# Shaping a nanobody interface against a glyoxalase

The target was a glyoxalase from Catenulispora.

Target sequence: MTALALDHVGINVPETSFPFWQELLRHLGASLELDGNHFDAHISDGTFLCVTATKEPHAGAGYHRRRTGLSHLALRLRTREDVAALVSDFLEPRGIKPLYGGPTDYDYAPGYFALYFEDPSRLKIEIMTSKVQA

Starting nanobody, numbered sequentially along the chain: QVQLQESGGGLVQAGGSLRLSCAASGTTDDIDMMGWYRQAPGKEREFVATILYIGGKSYADSVKGRFTISRDNAKNTVYLQMNSLKPEDTAVYYCAVYYDDSSEPTYWGQGTQVTVSS

In silico complex, binder last:
């Protein structure tokens, strides 16, 4: 069997979203290596997310999650309490409303509990937990 | 501009079953989540079940194991199979849809009455 794992993903975000991603990923416990308009966020054992502020001449195109490309990004936390706390600790102070009425259970897997919200460019973010671990 | 049409409500004896349908028409391209809410007399509207475009389902605790939500994306139609009905399930059932960019339902149906007699 092939031992395939996700090593990293790179996303380009508008300049207005770049500080948001720094704040979010630090709040979620990632270690950031920042260099100018780029950072690597170390999420777990060797996995990381690269975030780059989109440069000219490409900044004008914008983002839309229904266009071909990234539709959403999901990050895993340990407990339901950690997921729920993100609403009061991160979203509410920033005036961000959760999608779909707030975090709730889904039938994707045992104990699957997910919160959806948007970054400033309306990139959909899912923060979830479940009883199933890889 | 989405129109929602519910059907399948009615009167049924306790222990019975009903199947609700809700068809969405109009500008349906951006519909992401579809679902059902209900409102009993003198009570606030409450969540029953939702289903994401990609198939994830969520249920209120009071209906888990008895109700099943499903959808046909090609027809923009959501269904609610209600089994083992109880008098407490008596309510007007509303279809709801969310666009990608909403934290609340974007459109509501007019409602269909479900009455469960003992």
């Amino acid at each position: 069997m092939t031992a395939l794992a996700l090593d990293h993903v790179g996303i380009n975000v508008p300049e207005t979203s770049f500080p948001f991603w720094q704040e979010l990923l630090r709040h979620l416990g990632a270690s950031l290596e920042l260099d100018g308009n780029h950072f690597d966020a170390h999420i777990s054992d060797g996995t990381f997310l690269c975030v780059t502020a989109t440069k000219e001449p490409h900044a004008g195109a914008g983002y839309h999650r229904r266009r071909t490309g990234l539709s959403h990004l999901a990050l895993r936390l340990r407990t339901r309490e950690d997921v729920a706390a993100l609403v009061s600790d991160f979203l509410e102070p920033r005036g961000i409303k959760p999608l779909y009425g707030g975090p709730t259970d889904y039938d994707y897997a045992p104990g699957y509990f997910a919160l959806y919200f948007e970054d400033p460019s309306r990139l959909k973010i899912e923060i979830m937990t479940s009883k199933v671990q890889a | 501009q989405v129109q929602l049409q519910e059907s399948g409500g009615g009167l049924v004896q306790a222990g019975g079953s009903l199947r609700l349908s809700c068809a969405a028409s109009g500008t349906t391209d951006d519909i992401d989540m579809m679902g059902w809410y209900r409102q009993a007399p003198g009570k606030e509207r409450e969540f029953v079940a939702t289903i994401l475009y990609i198939g994830g389902k969520s249920y209120a605790d009071s209906v888990k194991g008895r109700f099943t939500i499903s959808r046909d994306n090609a027809k923009n139609t959501v269904y609610l199979q209600m089994n083992s009905l109880k008098p407490e399930d008596t309510a007007v059932y509303y279809c709801a849809v969310y666009y990608d960019d909403s934290s609340e339902p974007t459109y509501w149906g007019q409602g269909t009455q479900v009455t469960v007699s003992s």

All structures and binding outcomes here were computed, and none was tested by experiment.

## CDR3 and the target's arginines

The first mutant, D101->T, was predicted to be tolerated, with no clear change from the start. Binder D101 had formed a salt bridge and a backbone hydrogen bond with target R122, whereas threonine only rested against it. That charge pair therefore seemed dispensable, but the mutation was not kept.

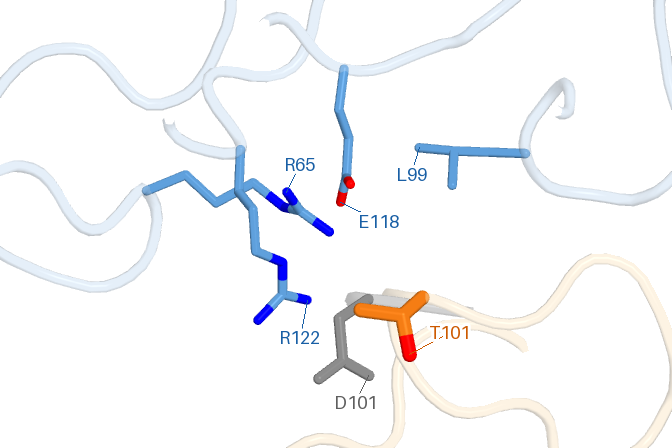
D101->T near target R65, L99, E118 and R122, with the old side chain in gray, the new one in orange and target residues in blue. These views use one predicted model apiece and draw its polar contacts as dashes; the text follows the consensus of the predictions, so the two can differ.

D100->L was predicted to be advantageous and gave the new best design so far. The binder's aspartate had made salt bridges with target R65 and R66. Leucine gave these up and lay against R66, joined by binder Y53, while binder K64 lost its salt bridge to target D105. Arginine has a hydrocarbon stem as well as a charged tip, so nonpolar packing may have suited this spot better than an acid, which is costly to strip of water.

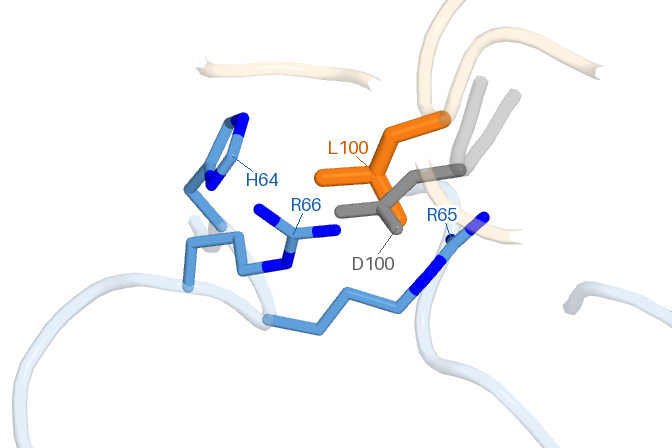
D100->L beside target H64, R65 and R66.

With L100 carried forward, Y98->D left predicted binding about the same and was not adopted. The binder's tyrosine had leaned on target L99, but aspartate found no lasting partner. A new hydrogen bond from binder S102 to target E118 may have compensated, or the ring may have contributed little.

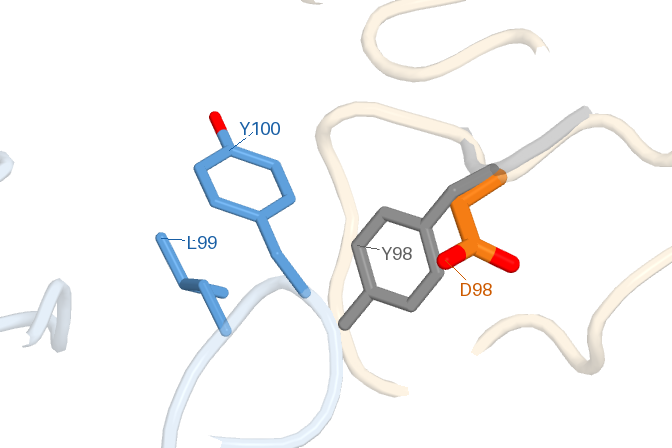
Y98->D near target L99 and Y100.

## CDR2, CDR1 and the loop around target D107

Together, Y53->H, G56->E and S58->G were predicted to be severely damaging. In the best design so far, binder Y53 had touched target R66, the backbone of binder G56 had bonded to target Y108, and binder S58 had hydrogen-bonded to target T104 and D105 while resting on Y106. The mutant could not be placed reliably on the target, so its contacts offered no explanation, and it was discarded.

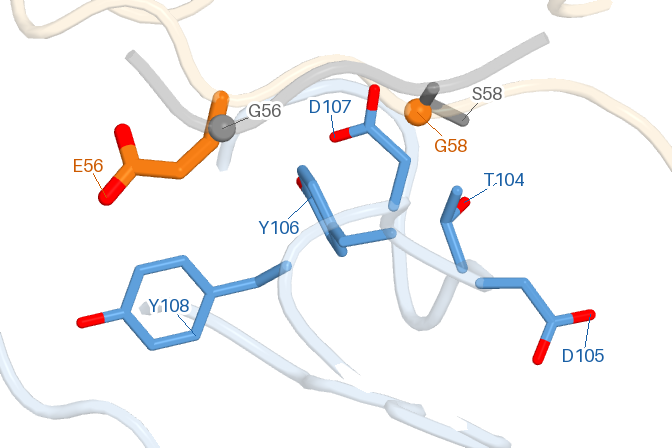
G56->E and S58->G along the target loop from T104 to Y108.

The mutant carrying D30->R, I31->T and K57->R was predicted to bind worse. Binder D30 had only brushed target H64 and R66, the backbone of binder I31 had bonded to R66, and binder K57 had held target D107 through backbone hydrogen bonds and a salt bridge. An arginine near target R66 could have been repelled, but the mutant's position was too uncertain to blame any one mutation.

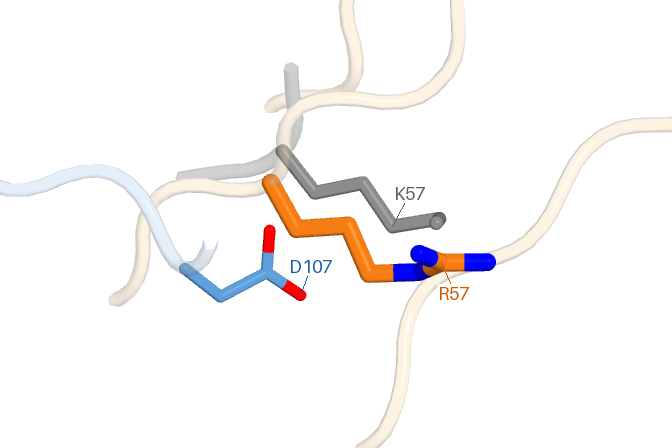
K57->R beside target D107.

I54->E was predicted to bind better, and joined L100 in the best design so far. The binder's isoleucine had made only glancing contact with target H72 and Y108, whereas glutamate reached target K124 to form a salt bridge. The gain plausibly came from replacing an underused hydrophobic group with a charge that had a partner.

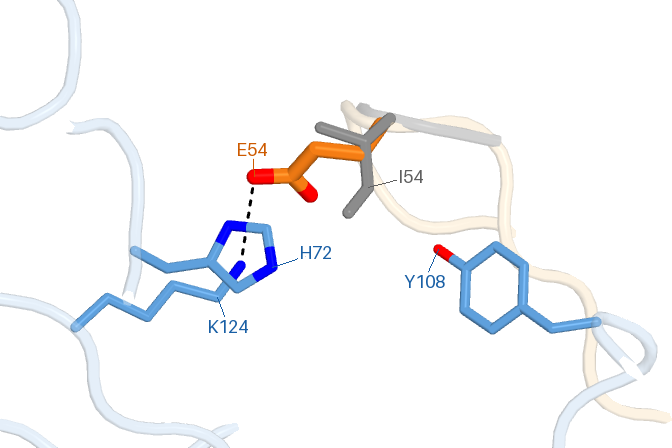
I54->E among target H72, Y108 and K124.

## CDR3 along target Y100 and G101

Combining G56->Q, S102->W and S103->N was predicted to be damaging. Binder S102 and S103 had paired backbone to backbone with target Y100 and G101. Both bonds disappeared, leaving tryptophan without a stable contact and asparagine against target K97. Binder Q56 lay on target Y106 and Y108 without glycine's backbone bond, and binder K57 lost its salt bridge to target D107. The new packing apparently did not repay these polar losses.

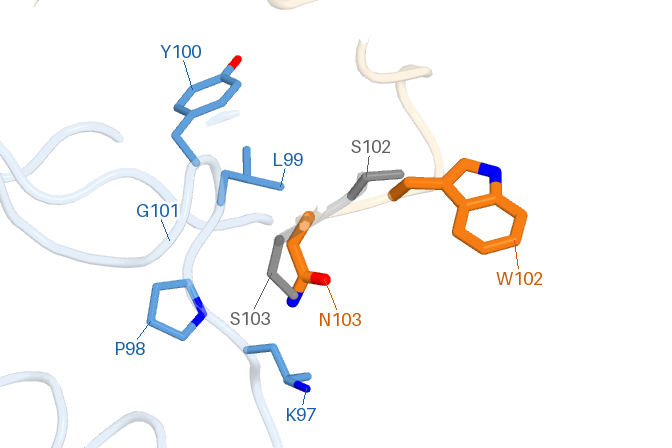
S103->N and S102->W beside the target stretch from K97 to G101.

Y98->W was predicted to be tolerated but brought no gain, so tyrosine stayed. In the best design so far it sat against target Y100, which the larger tryptophan scarcely reached. Taken with the earlier aspartate, this suggested that binder position 98 was permissive.

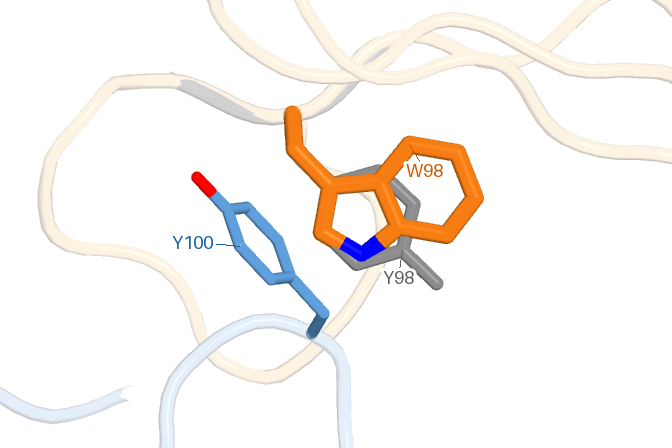
Y98->W next to target Y100.

Worse binding was predicted for M33->L, L100->D and S103->T. Binder L33 preserved the packing on target Y100. Where binder L100 had made only light contacts, aspartate formed a salt bridge with target R122, but neighbouring D101 lost its own. Binder T103 touched target K97 and lacked serine's backbone bond to target G101. Even new salt bridges from binder D32 to target R66 and K124 did not rescue the combination.

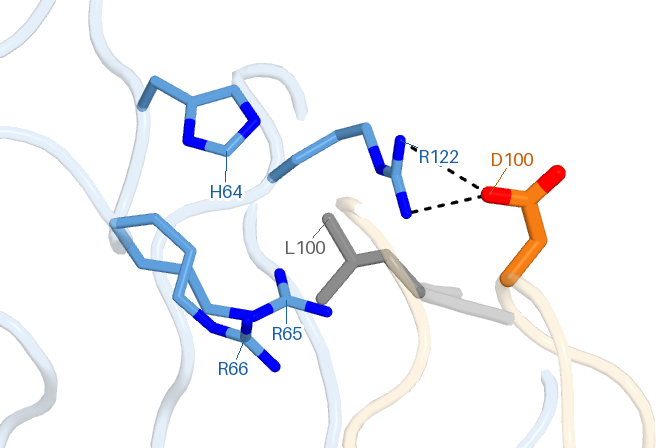
L100->D among target H64, R65, R66 and R122.

G56->V, D101->Y and S103->I were jointly predicted to be damaging. Binder Y101 exchanged the salt bridge to target R122 for a hydrogen bond to target H64 and packing on R65, E118 and R122. Valine and isoleucine settled on target Y106 and K97, respectively, but the backbone bonds to target Y108 and G101 were gone. Binder K57 again lost its salt bridge to target D107, hinting that a side chain at position 56 disturbed its neighbour.

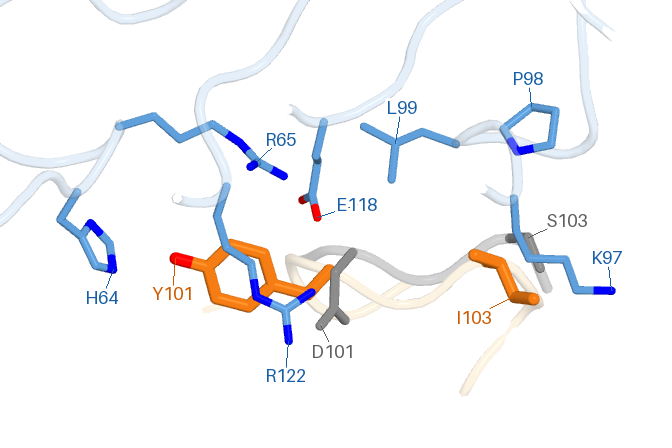
D101->Y and S103->I with target H64, R65, K97, E118 and R122.

## CDR2 and the surface around target Y106

On its own, L52->S was predicted to bind worse. The binder's leucine had nestled among target Y100, Y106 and Y116, while serine made a hydrogen bond to target Y108 instead. A small polar group probably could not replace hydrophobic contact with those rings, though binder D101 also lost its salt bridge to target R122.

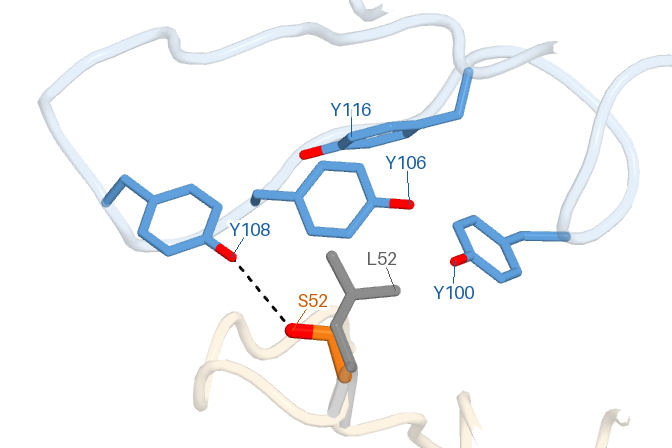
L52->S among target Y100, Y106, Y108 and Y116.

The mutant with Y53->K, S58->A and Y98->W was predicted to bind far worse. Binder K53 brought a positive charge close to target R66, and alanine lacked the hydroxyl that had bonded to the backbone of target D105. Binder W98 had no persistent contact, and binder S102 lost its backbone bond to target Y100. Because Y98->W alone had been tolerated, the other mutations were the likelier causes.

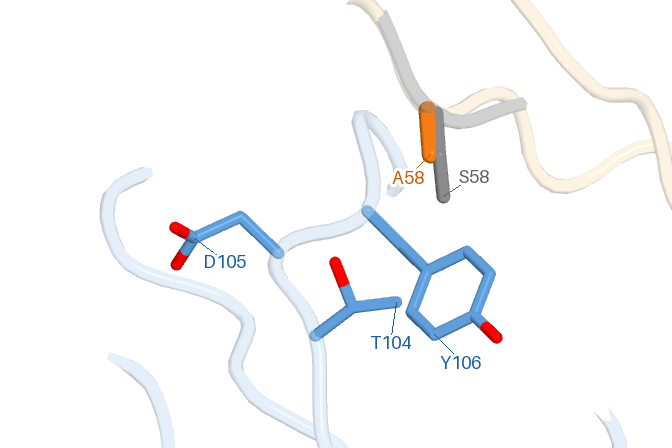
S58->A beside target T104, D105 and Y106.

S58->F alone was predicted to be severely damaging. Phenylalanine lay against target T104 but could not supply serine's hydrogen bond to the D105 backbone. Over in CDR3, binder S102 and S103 also lost their pairing with target Y100 and G101, suggesting that the bulky ring shifted how the whole nanobody sat.

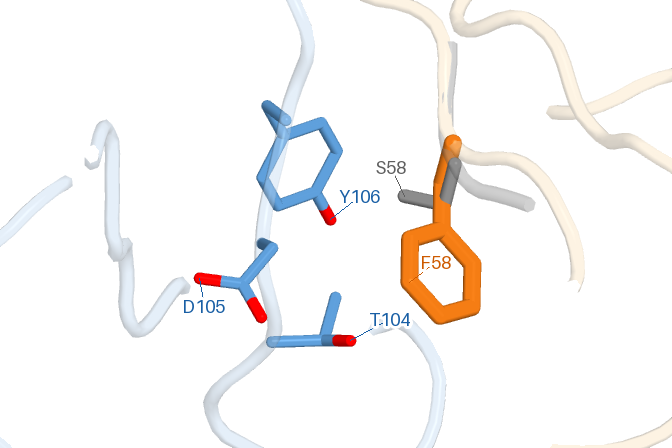
S58->F beside target T104, D105 and Y106.

## Charged contacts at target D107, E118 and R122

M33->A, K57->R and D101->S together were predicted to be advantageous, and all entered the best design so far. Binder A33 still touched target Y100, and binder R57 retained lysine's contacts with target D107. Binder D101 had paired with target R122 while sitting near the like charge of target E118, whereas serine hydrogen-bonded to both. Binder S58 also gained packing on target Y106. Relief of repulsion may have helped, but none of these mutations was tested alone.

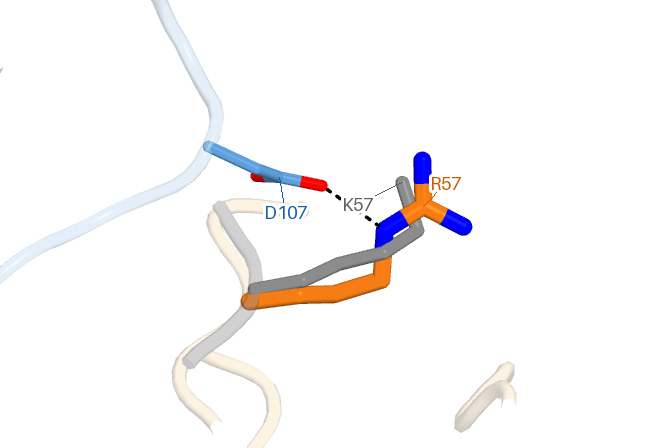
K57->R facing target D107.

Adding Y53->H, L100->D and S102->P was predicted to be damaging. Binder H53 stayed against target R66, while binder D100 left that residue for a salt bridge with target R122. Proline, which has no backbone NH to donate, lost serine's bond to target Y100, and binder D32 lost its hydrogen bond to the same tyrosine. Those losses may have outweighed the new polar contacts.

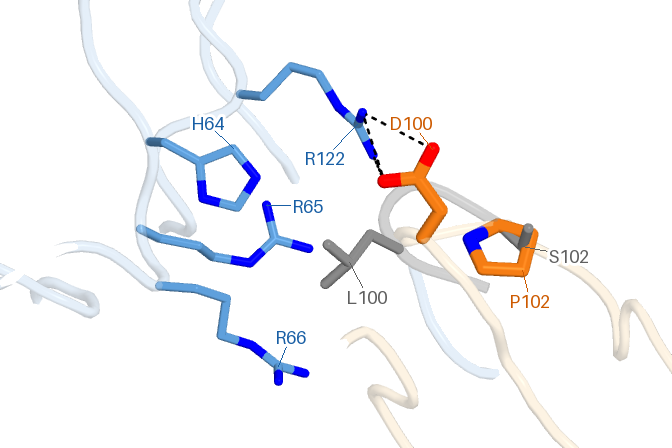
L100->D and S102->P with target H64, R65, R66 and R122.

## The interface as a whole

The best design overall carried M33->A, I54->E, K57->R, D100->L and D101->S, and was predicted to bind far better than the start, with a confidently modelled interface.

Final sequence: QVQLQESGGGLVQAGGSLRLSCAASGTTDDIDAMGWYRQAPGKEREFVATILYEGGRSYADSVKGRFTISRDNAKNTVYLQMNSLKPEDTAVYYCAVYYLSSSEPTYWGQGTQVTVSS

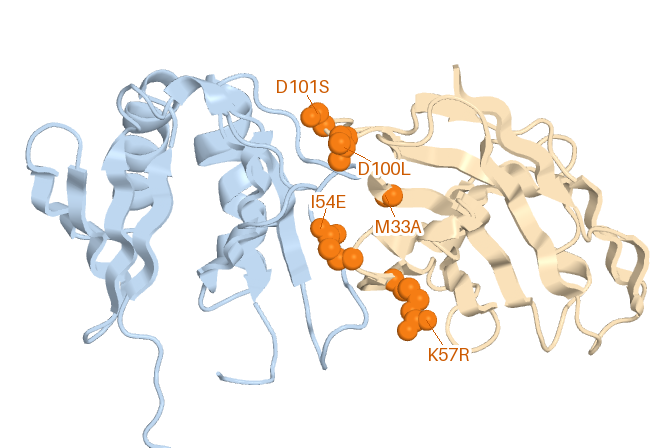
The final complex, with the target in pale blue, the binder in pale orange and side chains that differ from the start as orange spheres.

The predictions favored a binder anchored through CDR2, with hydrophobic L52 among the target's tyrosines, an acid at 54 for target K124, a basic residue at 57 for target D107, and serine's small hydroxyl at 58 for the backbone of target D105. In CDR3 they favored leucine at 100 against target R66 and, as part of a combination, neutral serine at 101 between target E118 and R122. CDR1 supplied backbone bonds to target R66 and packing on target Y100, while binder position 98 accepted very different side chains.

The predictions argued most clearly against bulk at binder position 58 and a small polar residue at 52. On weaker evidence from combined mutations, they also disfavored a positive charge at 53 and the replacement of binder G56, S102 or S103, small residues whose backbones bonded to the target.